Q: The target is the electron transfer subunit of dihydroorotate dehydrogenase B (NAD(+)) from Bacillota: MNKYIDSEILLNEEISDGIFKLVLKGKFEGNPGQFYMLRAWDESPLLPRPLSICDLDEESITFLYAVVGRGTSIISSMRVGESIKILGPLGNGFELHPEAKCAIVAGGIGIAPMKYLSRKLKNIDLYVGYRDTSYMEDEILNKNSTIISTEDGSIGLKGYITEYVKNEYDYIYACGPNPMMNSLKKRNLNAIEFYSLEAHMACGIGACLGCTVHTTSGLKRVCKDGPVFEKNEVIFDA

The starting minibinder is: MTYEEKLEKLRERVGKYLEEEGLKWSKRSDEVVDYLVDMYGIEYDDIVPVVTKEIIKALFDAVKKEEEK

A model of the two together, with the target as the first chain:
């Protein structure tokens, strides 16, 4: 899909302090780990914002997003029945291994793409890390075992979630801040690991925007080569 | 670190880029900051190490192109 289309808002509600669920009417294309660009304004030079596909079915597409800056604030103010422009699907999604023993490791809003991913996998454990509050879709909670941590231990286990990931999986799917994914990589677990990198936000603004990641084969463009990369490809700064 | 502290550090980082490039603060700079806050603000304790010069330059190029539409 190569142009913005108008999509009707079915739901745009706060599900936790500062975290919103947005549901748009229609049948959209996409695989887990892909994203759409969202534009709720005509004001220049305000750029569209990229959001990962949280869920997708025959009737709707769902996004989760944190309300932080001006763009997400404007999106959060839109009402049911209004239209928002979206462009996608963008990026290369997760490589699926539905029969394998898998873990999903998410940090904060990195949980967003993991609901849709979890629907495509049969045997998963879910590891979710937050700073000091948690948010999660009820459907994910009912599907598989879930381990939650917060940095201060106020909810679930204390500390970084990556410390609790067991070394028993064939594949691990991760999305979150680079420090979380670097800590997972440093665990040197046996699994094949796929990381969805934060650079996906830059990919959707323009084909040659220059969003790049360091890899073992040099700098790569997220819009062509990612946002999902295999663990051994990725170089995190130390 | 609070949201306000993260925003202040990010504005300082973008401001340093502008000084090095001989540019003045503008509404383009405001959008670069707002985009970066939307992208990194809630999940990172310290945004500055993640926000490279290459990212800032790419965002300025994008806002310029958007403005020209």
């Amino acid at each position: 899909m190569n142009k913005y289309i108008d999509s009707e808002i079915l739901l745009n509600e706060e599900i936790s302090d500062g975290i919103f669920k947005l549901v748009l009417k229609g049948k959209f294309e996409g695989n887990p780990g892909q994203f759409y660009m969202l534009r709720a304004w005509d004001e220049s030079p305000l750029l569209p914002r990229p959001l990962s596909i949280c869920d997708l079915d025959e009737e709707s597409i769902t996004f989760l997003y944190a309300v932080v800056g001006r763009g997400t604030s404007i999106i959060s103010s839109m009402r049911v029945g209004e239209s928002i422009k979206i462009l996608g699907p963008l990026g290369n999604g997760f490589e699926l291994h539905p029969e394998a023993k898998c873990a999903i490791v998410a940090g904060g809003i990195g949980i967003a793409p993991m609901k849709y991913l979890s629907r495509k996998l049969k045997n998963i454990d879910l590891y979710v890390g937050y700073r000091d509050t948690s948010y999660m879709e009820d459907e994910i909670l009912n599907k598989n075992s879930t381990i939650i941590s917060t940095e201060d231990g106020s909810i679930g286990l204390k500390g970084y979630i990556t410390e609790y990931v067991k070394n028993e999986y064939d594949y691990i799917y991760a999305c979150g801040p680079n420090p979380m994914m670097n800590s997972l990589k440093k665990r040197n677990l046996n699994a094949i690991e796929f990381y969805s990198l934060e650079a996906h936000m830059a990919c959707g603004i323009g084909a040659c925007l220059g969003c790049t990641v360091h890899t073992t084969s040099g700098l790569k463009r997220v819009c062509k080569d990612g946002p999902v990369f295999e663990k051994n490809e990725v170089i995190f700064d130390a | 670190m609070t949201y306000e502290e993260k925003l202040e550090k990010l504005r300082e980082r973008v401001g340093k880029y502008l000084e090095e490039e001989g540019l003045k603060w503008s509404k383009r700079s405001d959008e670069v900051v707002d985009y970066l806050v939307d992208m990194y603000g809630i999940e990172y304790d310290d945004i500055v190490p993640v926000v490279t010069k290459e990212i800032i330059k790419a965002l300025f190029d994008a806002v310029k192109k958007e403005e020209e539409k």

How does it sit?

A: Mainly on its second helix, where Tyr35 lies against target Leu47, Arg49 and Pro50. Binder Asp38 forms a salt bridge with that arginine and hydrogen bonds to the backbone of target Gly69, Gly71 and Thr72. The third helix adds further contacts. All structures and binding effects here come from computation, not measurement.

Q: What comes of mutating binder Lys27 to Val and Gly41 to Leu?

A: Predicted binding is essentially unchanged, so the starting design stays. Val27 mostly gives up lysine's contact with target Pro45, and Leu41 finds no lasting partner.

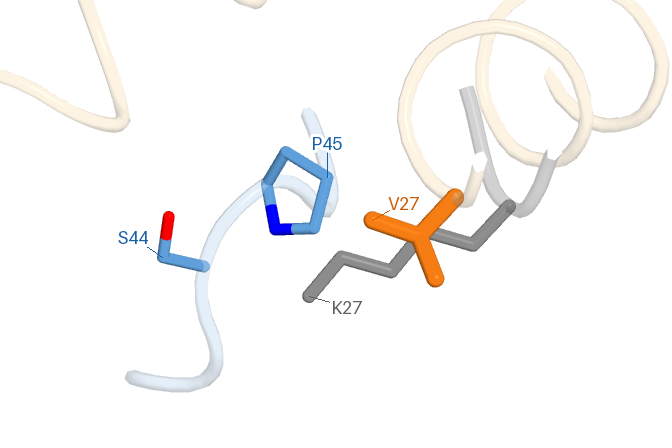
Lys27 to Val near target Ser44 and Pro45, with the old side chain gray, the new one orange and target residues blue. Here and below, any dashes link polar atoms that lie close in one sampled model; the discussion ignores those that don't recur across predictions.

Q: And Glu31 to Asp, Asp34 to Asn and Asp38 to Asn?

A: These are predicted to be strongly deleterious, with no reliable binding position. Removing negative charge beside target Arg49 and Arg70 may be responsible.

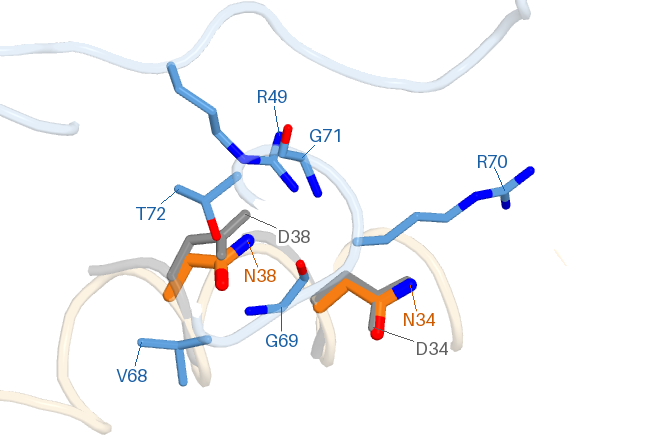
Asp38 to Asn and Asp34 to Asn, overlaid on the earlier pose near target Arg49 and Arg70.

Q: What about Glu31 to Asp with Glu43 to Tyr?

A: Predicted binding is improved, making this the best design so far. Asp31 trades the salt bridge with target Arg49 for a hydrogen bond to target Ser44. Tyr43 loses glutamate's hydrogen bonds but spreads across target Ile109, Gly176, Pro177 and Ala199, a largely nonpolar patch that plausibly suits a ring. Either mutation could account for the gain.

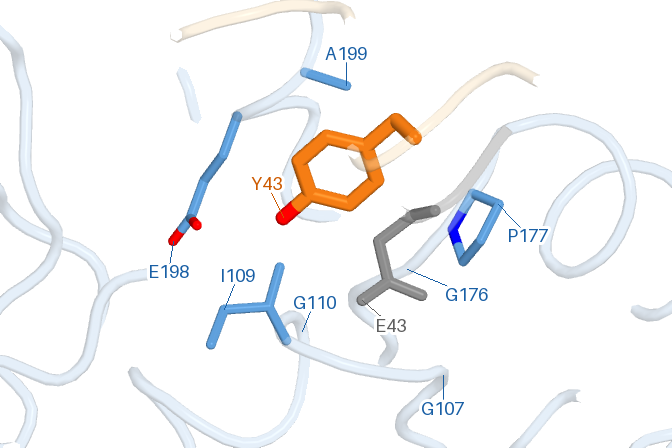
Glu43 to Tyr among target Ile109, Gly176, Pro177 and Ala199.

Q: From there, Tyr35 to Asp, Tyr43 to Phe and Ile55 to Leu?

A: The combination is predicted to be deleterious. Asp35 gains a salt bridge with target Arg49 but loses tyrosine's hydrogen bonds to the backbone of target Met201 and Ala202. Phe43 leaves target Gly176 and Pro177, while Leu55 rests on target Gly210.

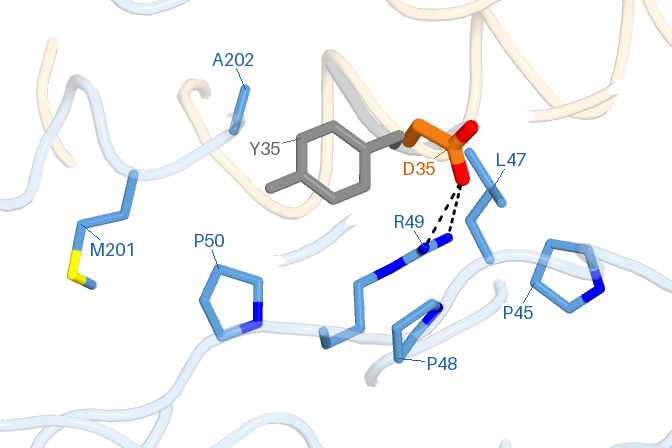
Tyr35 to Asp near target Arg49, Met201 and Ala202.

Q: How about Tyr3 to Trp, Arg28 to Lys and Lys65 to Phe?

A: They are predicted to be neutral and are not kept. Phe65 gains nonpolar contact with target Ile205 and Ala207, Lys28 loses arginine's contact with target Leu46, and Trp3 only grazes the target.

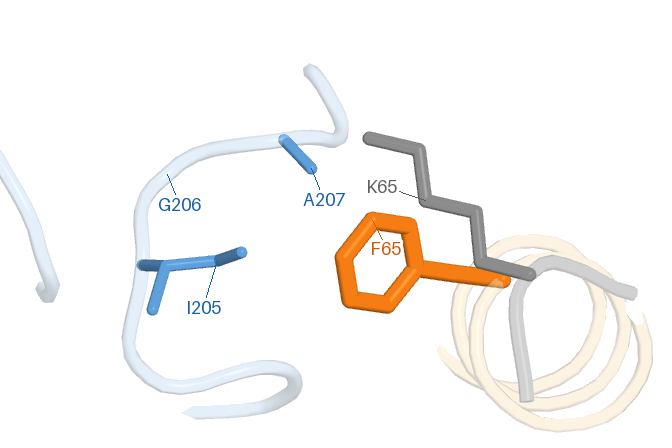
Lys65 to Phe beside target Ile205 and Ala207.

Q: Tyr35 to Glu with Gly41 to Ile?

A: Predicted binding is greatly reduced. The binder shifts, and Ile41 meets target Val68. Like aspartate, Glu35 pairs with target Arg49, suggesting that a salt bridge cannot replace the ring's packing and backbone hydrogen bonds.

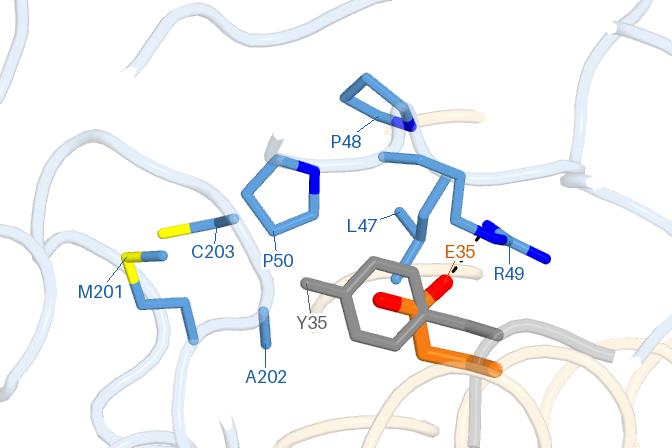
Tyr35 to Glu near target Leu47, Arg49 and Met201.

Q: What if Tyr35 goes to Ile and Leu59 to Asp?

A: The pair is predicted to be highly deleterious, leaving the placement uncertain. Isoleucine cannot make tyrosine's side-chain hydrogen bonds, and aspartate puts a charge where the third helix touched nonpolar target Ala202. Both could matter.

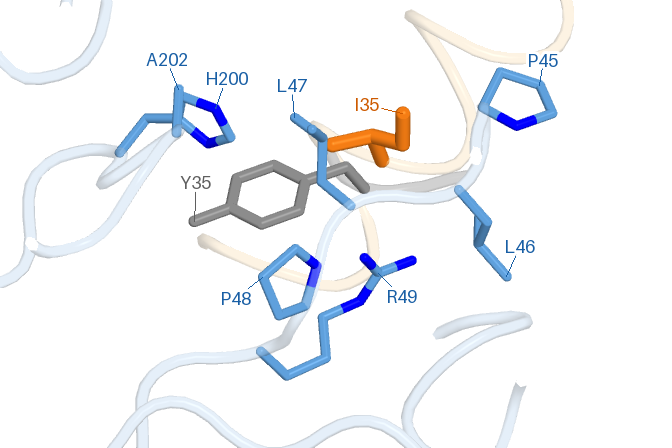
Tyr35 to Ile near target Leu47, Arg49 and Ala202.

Q: Asp34 to Glu, Tyr40 to Arg and Glu54 to Ala?

A: Predicted binding is sharply reduced, and no dependable pose emerges. Previously, Asp34 lay against target Pro45 and Arg70, Tyr40 met target Ala199, and Glu54 hardly reached the target. The contacts do not single out a cause.

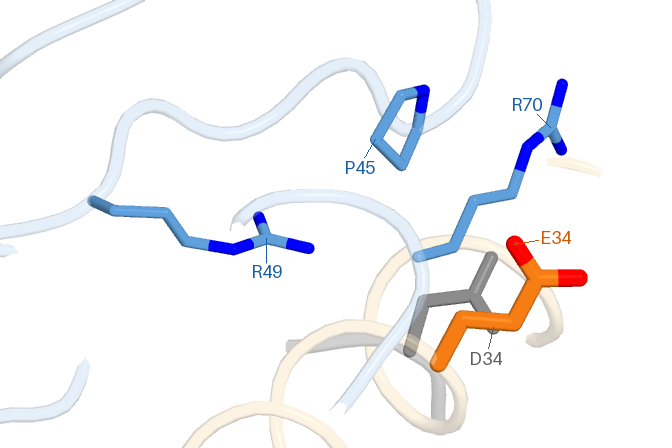
Asp34 to Glu, overlaid on the earlier pose near target Pro45, Arg49 and Arg70.

Q: What do Ala62 to Val and Val63 to Phe do?

A: They are predicted to be strongly deleterious. Val62 packs against target Leu47, Cys203 and Cys208, and Phe63 stays on target Leu46 and Leu47. However, binder Tyr35 loses contact with target Pro50, so extra bulk on the third helix may unseat the second.

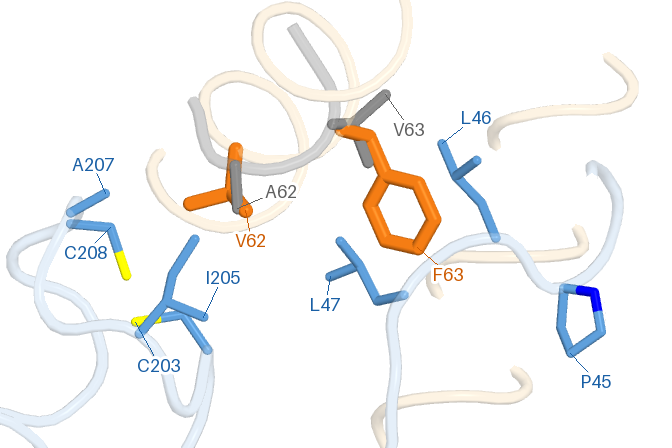
Ala62 to Val and Val63 to Phe near target Leu46, Leu47 and Cys208.

Q: And Ile55 to Glu, Leu59 to Ala and Glu66 to Ala?

A: Predicted binding is much reduced. Glu55 gains a hydrogen bond to target His200, but Ala59 no longer reaches target Ala202, and Ala66 cannot keep the salt bridge with target Arg39. These losses may outweigh the gain.

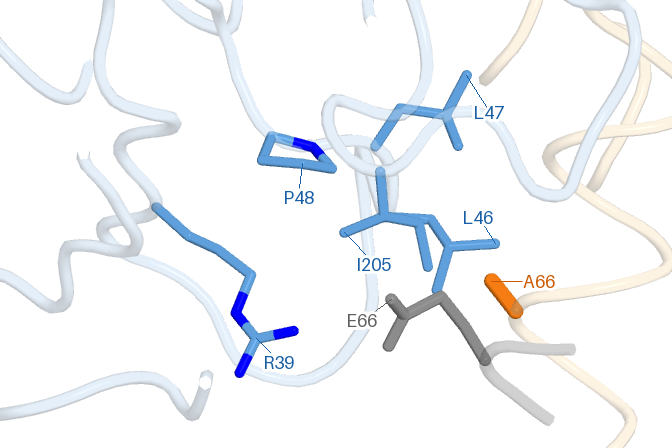
Glu66 to Ala near target Arg39 and Leu46.

Q: Tyr35 to His with Lys65 to His?

A: This variant is predicted to be neutral and is not adopted. His35 still lies on target Leu47 and Arg49 and hydrogen bonds to the backbone of target Ala202, suggesting that another polar aromatic ring can stand in. His65 makes no consistent contact.

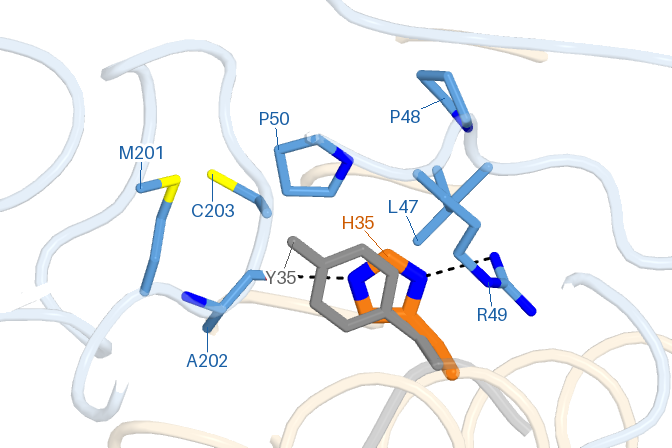
Tyr35 to His beside target Leu47, Arg49 and Ala202.

Q: What about Asp38 to Leu and Tyr40 to Trp?

A: Predicted binding is severely reduced, with no trustworthy pose. Leucine can neither pair with target Arg49 nor accept hydrogen bonds from the backbone around target Gly71. That is a likely cause, though the bulkier Trp40 may contribute.

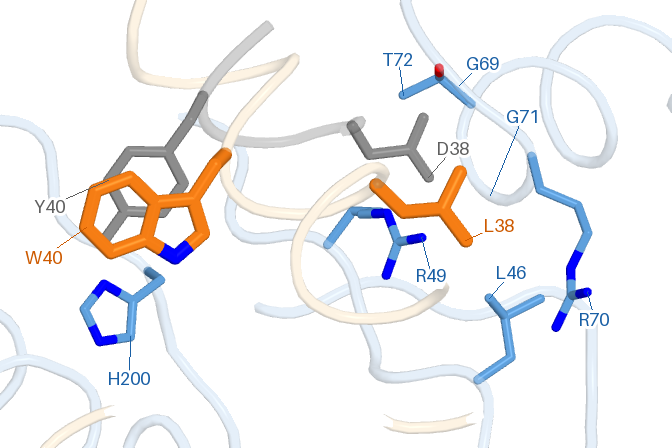
Asp38 to Leu and Tyr40 to Trp near target Arg49, Gly71, Thr72 and His200.

Q: Ile42 to Pro and Ile55 to Glu?

A: The pair is predicted to be beneficial and becomes the best design so far. Where Ile42 met target Ala66, Pro42 also reaches target Val68 and Ile109. Proline often disrupts helices, but late in this one its compact ring appears to suit the nonpolar patch. Glu55 only brushes the target, although its share of the gain is unknown.

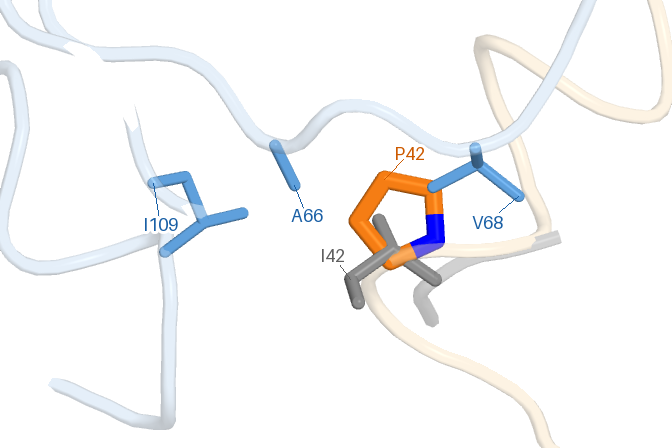
Ile42 to Pro among target Ala66, Val68 and Ile109.

Q: On that design, Tyr44 to Leu and Leu59 to Trp?

A: They are predicted to be very deleterious. In the binder's loop, Leu44 loses tyrosine's packing on target Pro177 and Pro179, along with the hydrogen bonds to target Asn178 and His200. Trp59 reaches only target Ala202, as leucine did.

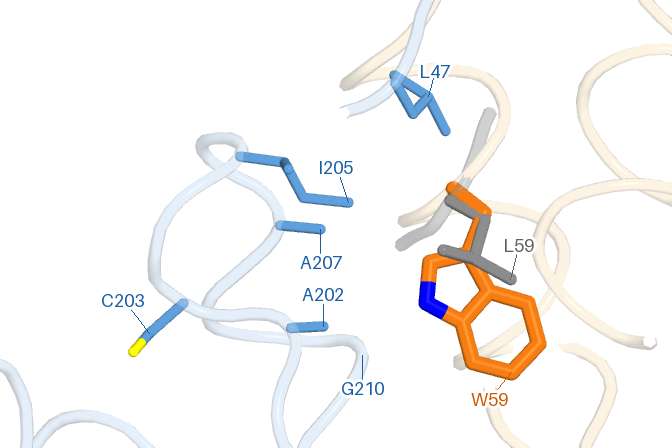
Leu59 to Trp near target Leu47 and Ala202.

Q: Tyr35 to Gln with Asp38 to Pro?

A: Predicted binding is greatly reduced. The binder moves, and although Gln35 still hydrogen bonds to the target backbone, Pro38 loses aspartate's whole polar network. A mid-helix proline may also distort the binder.

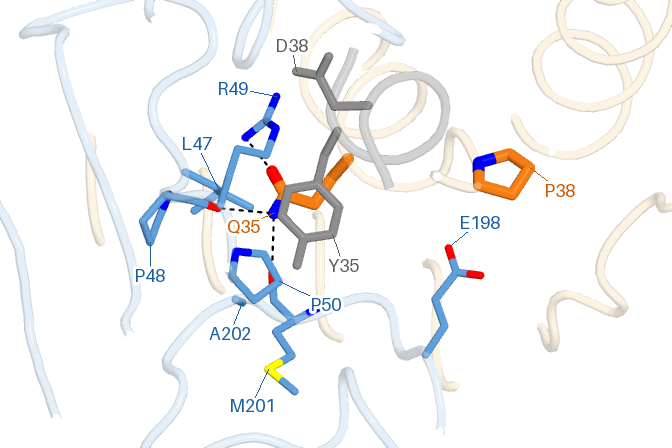
Tyr35 to Gln and Asp38 to Pro near target Arg49, Glu198 and Met201.

Q: And Lys6 to Arg, Leu7 to Val and Met39 to Val?

A: Predicted binding is improved, and all three are kept. Val39 touches target Pro50 as methionine did, while in the first helix Arg6 skims target Val68 and Val7 stays clear of the target. The contacts leave the gain unexplained.

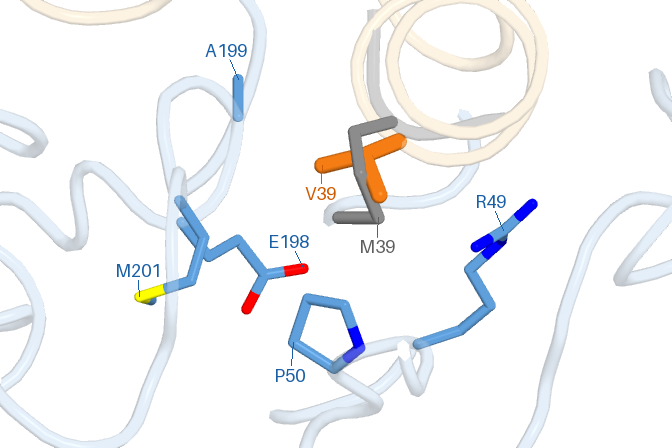
Met39 to Val near target Arg49 and Pro50.

Q: Which design is best overall?

A: That one, with predicted binding far better than the start and a confidently modelled interface. It carries Lys6 to Arg, Leu7 to Val, Glu31 to Asp, Met39 to Val, Ile42 to Pro, Glu43 to Tyr and Ile55 to Glu.

Its sequence is: MTYEERVEKLRERVGKYLEEEGLKWSKRSDDVVDYLVDVYGPYYDDIVPVVTKEEIKALFDAVKKEEEK

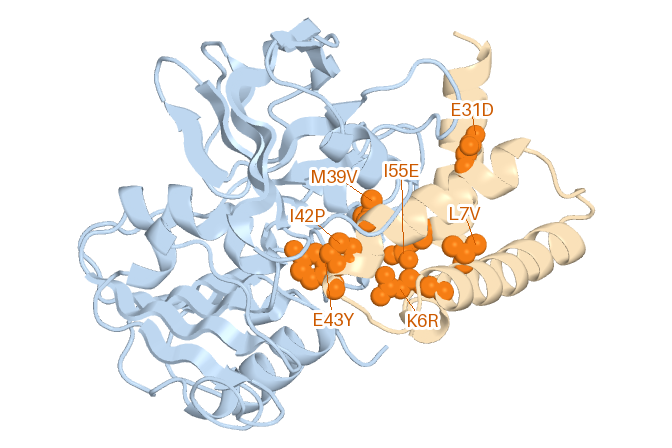
The final complex, with the target pale blue, the binder pale orange and side chains that differ from the start as orange spheres.

Q: What does this target want from a binder?

A: The predictions favor Asp38 against target Arg49 and the backbone around target Gly71, with a hydrogen-bonding aromatic ring at binder position 35. They also favor compact Pro42 near target Val68, Tyr43 across target Ile109 and Pro177, and Tyr44 reaching target His200. On the third helix, they favor nonpolar Leu59, small side chains at 62 and 63, and Glu66 facing target Arg39.

They disfavor removing the charge at binder position 38, putting acidic or other nonaromatic residues at 35, and enlarging 62 and 63 together. Variants replacing binder Asp34, Tyr40 or Leu59 also fare poorly. Because every variant combines mutations, each preference for a single position remains an inference.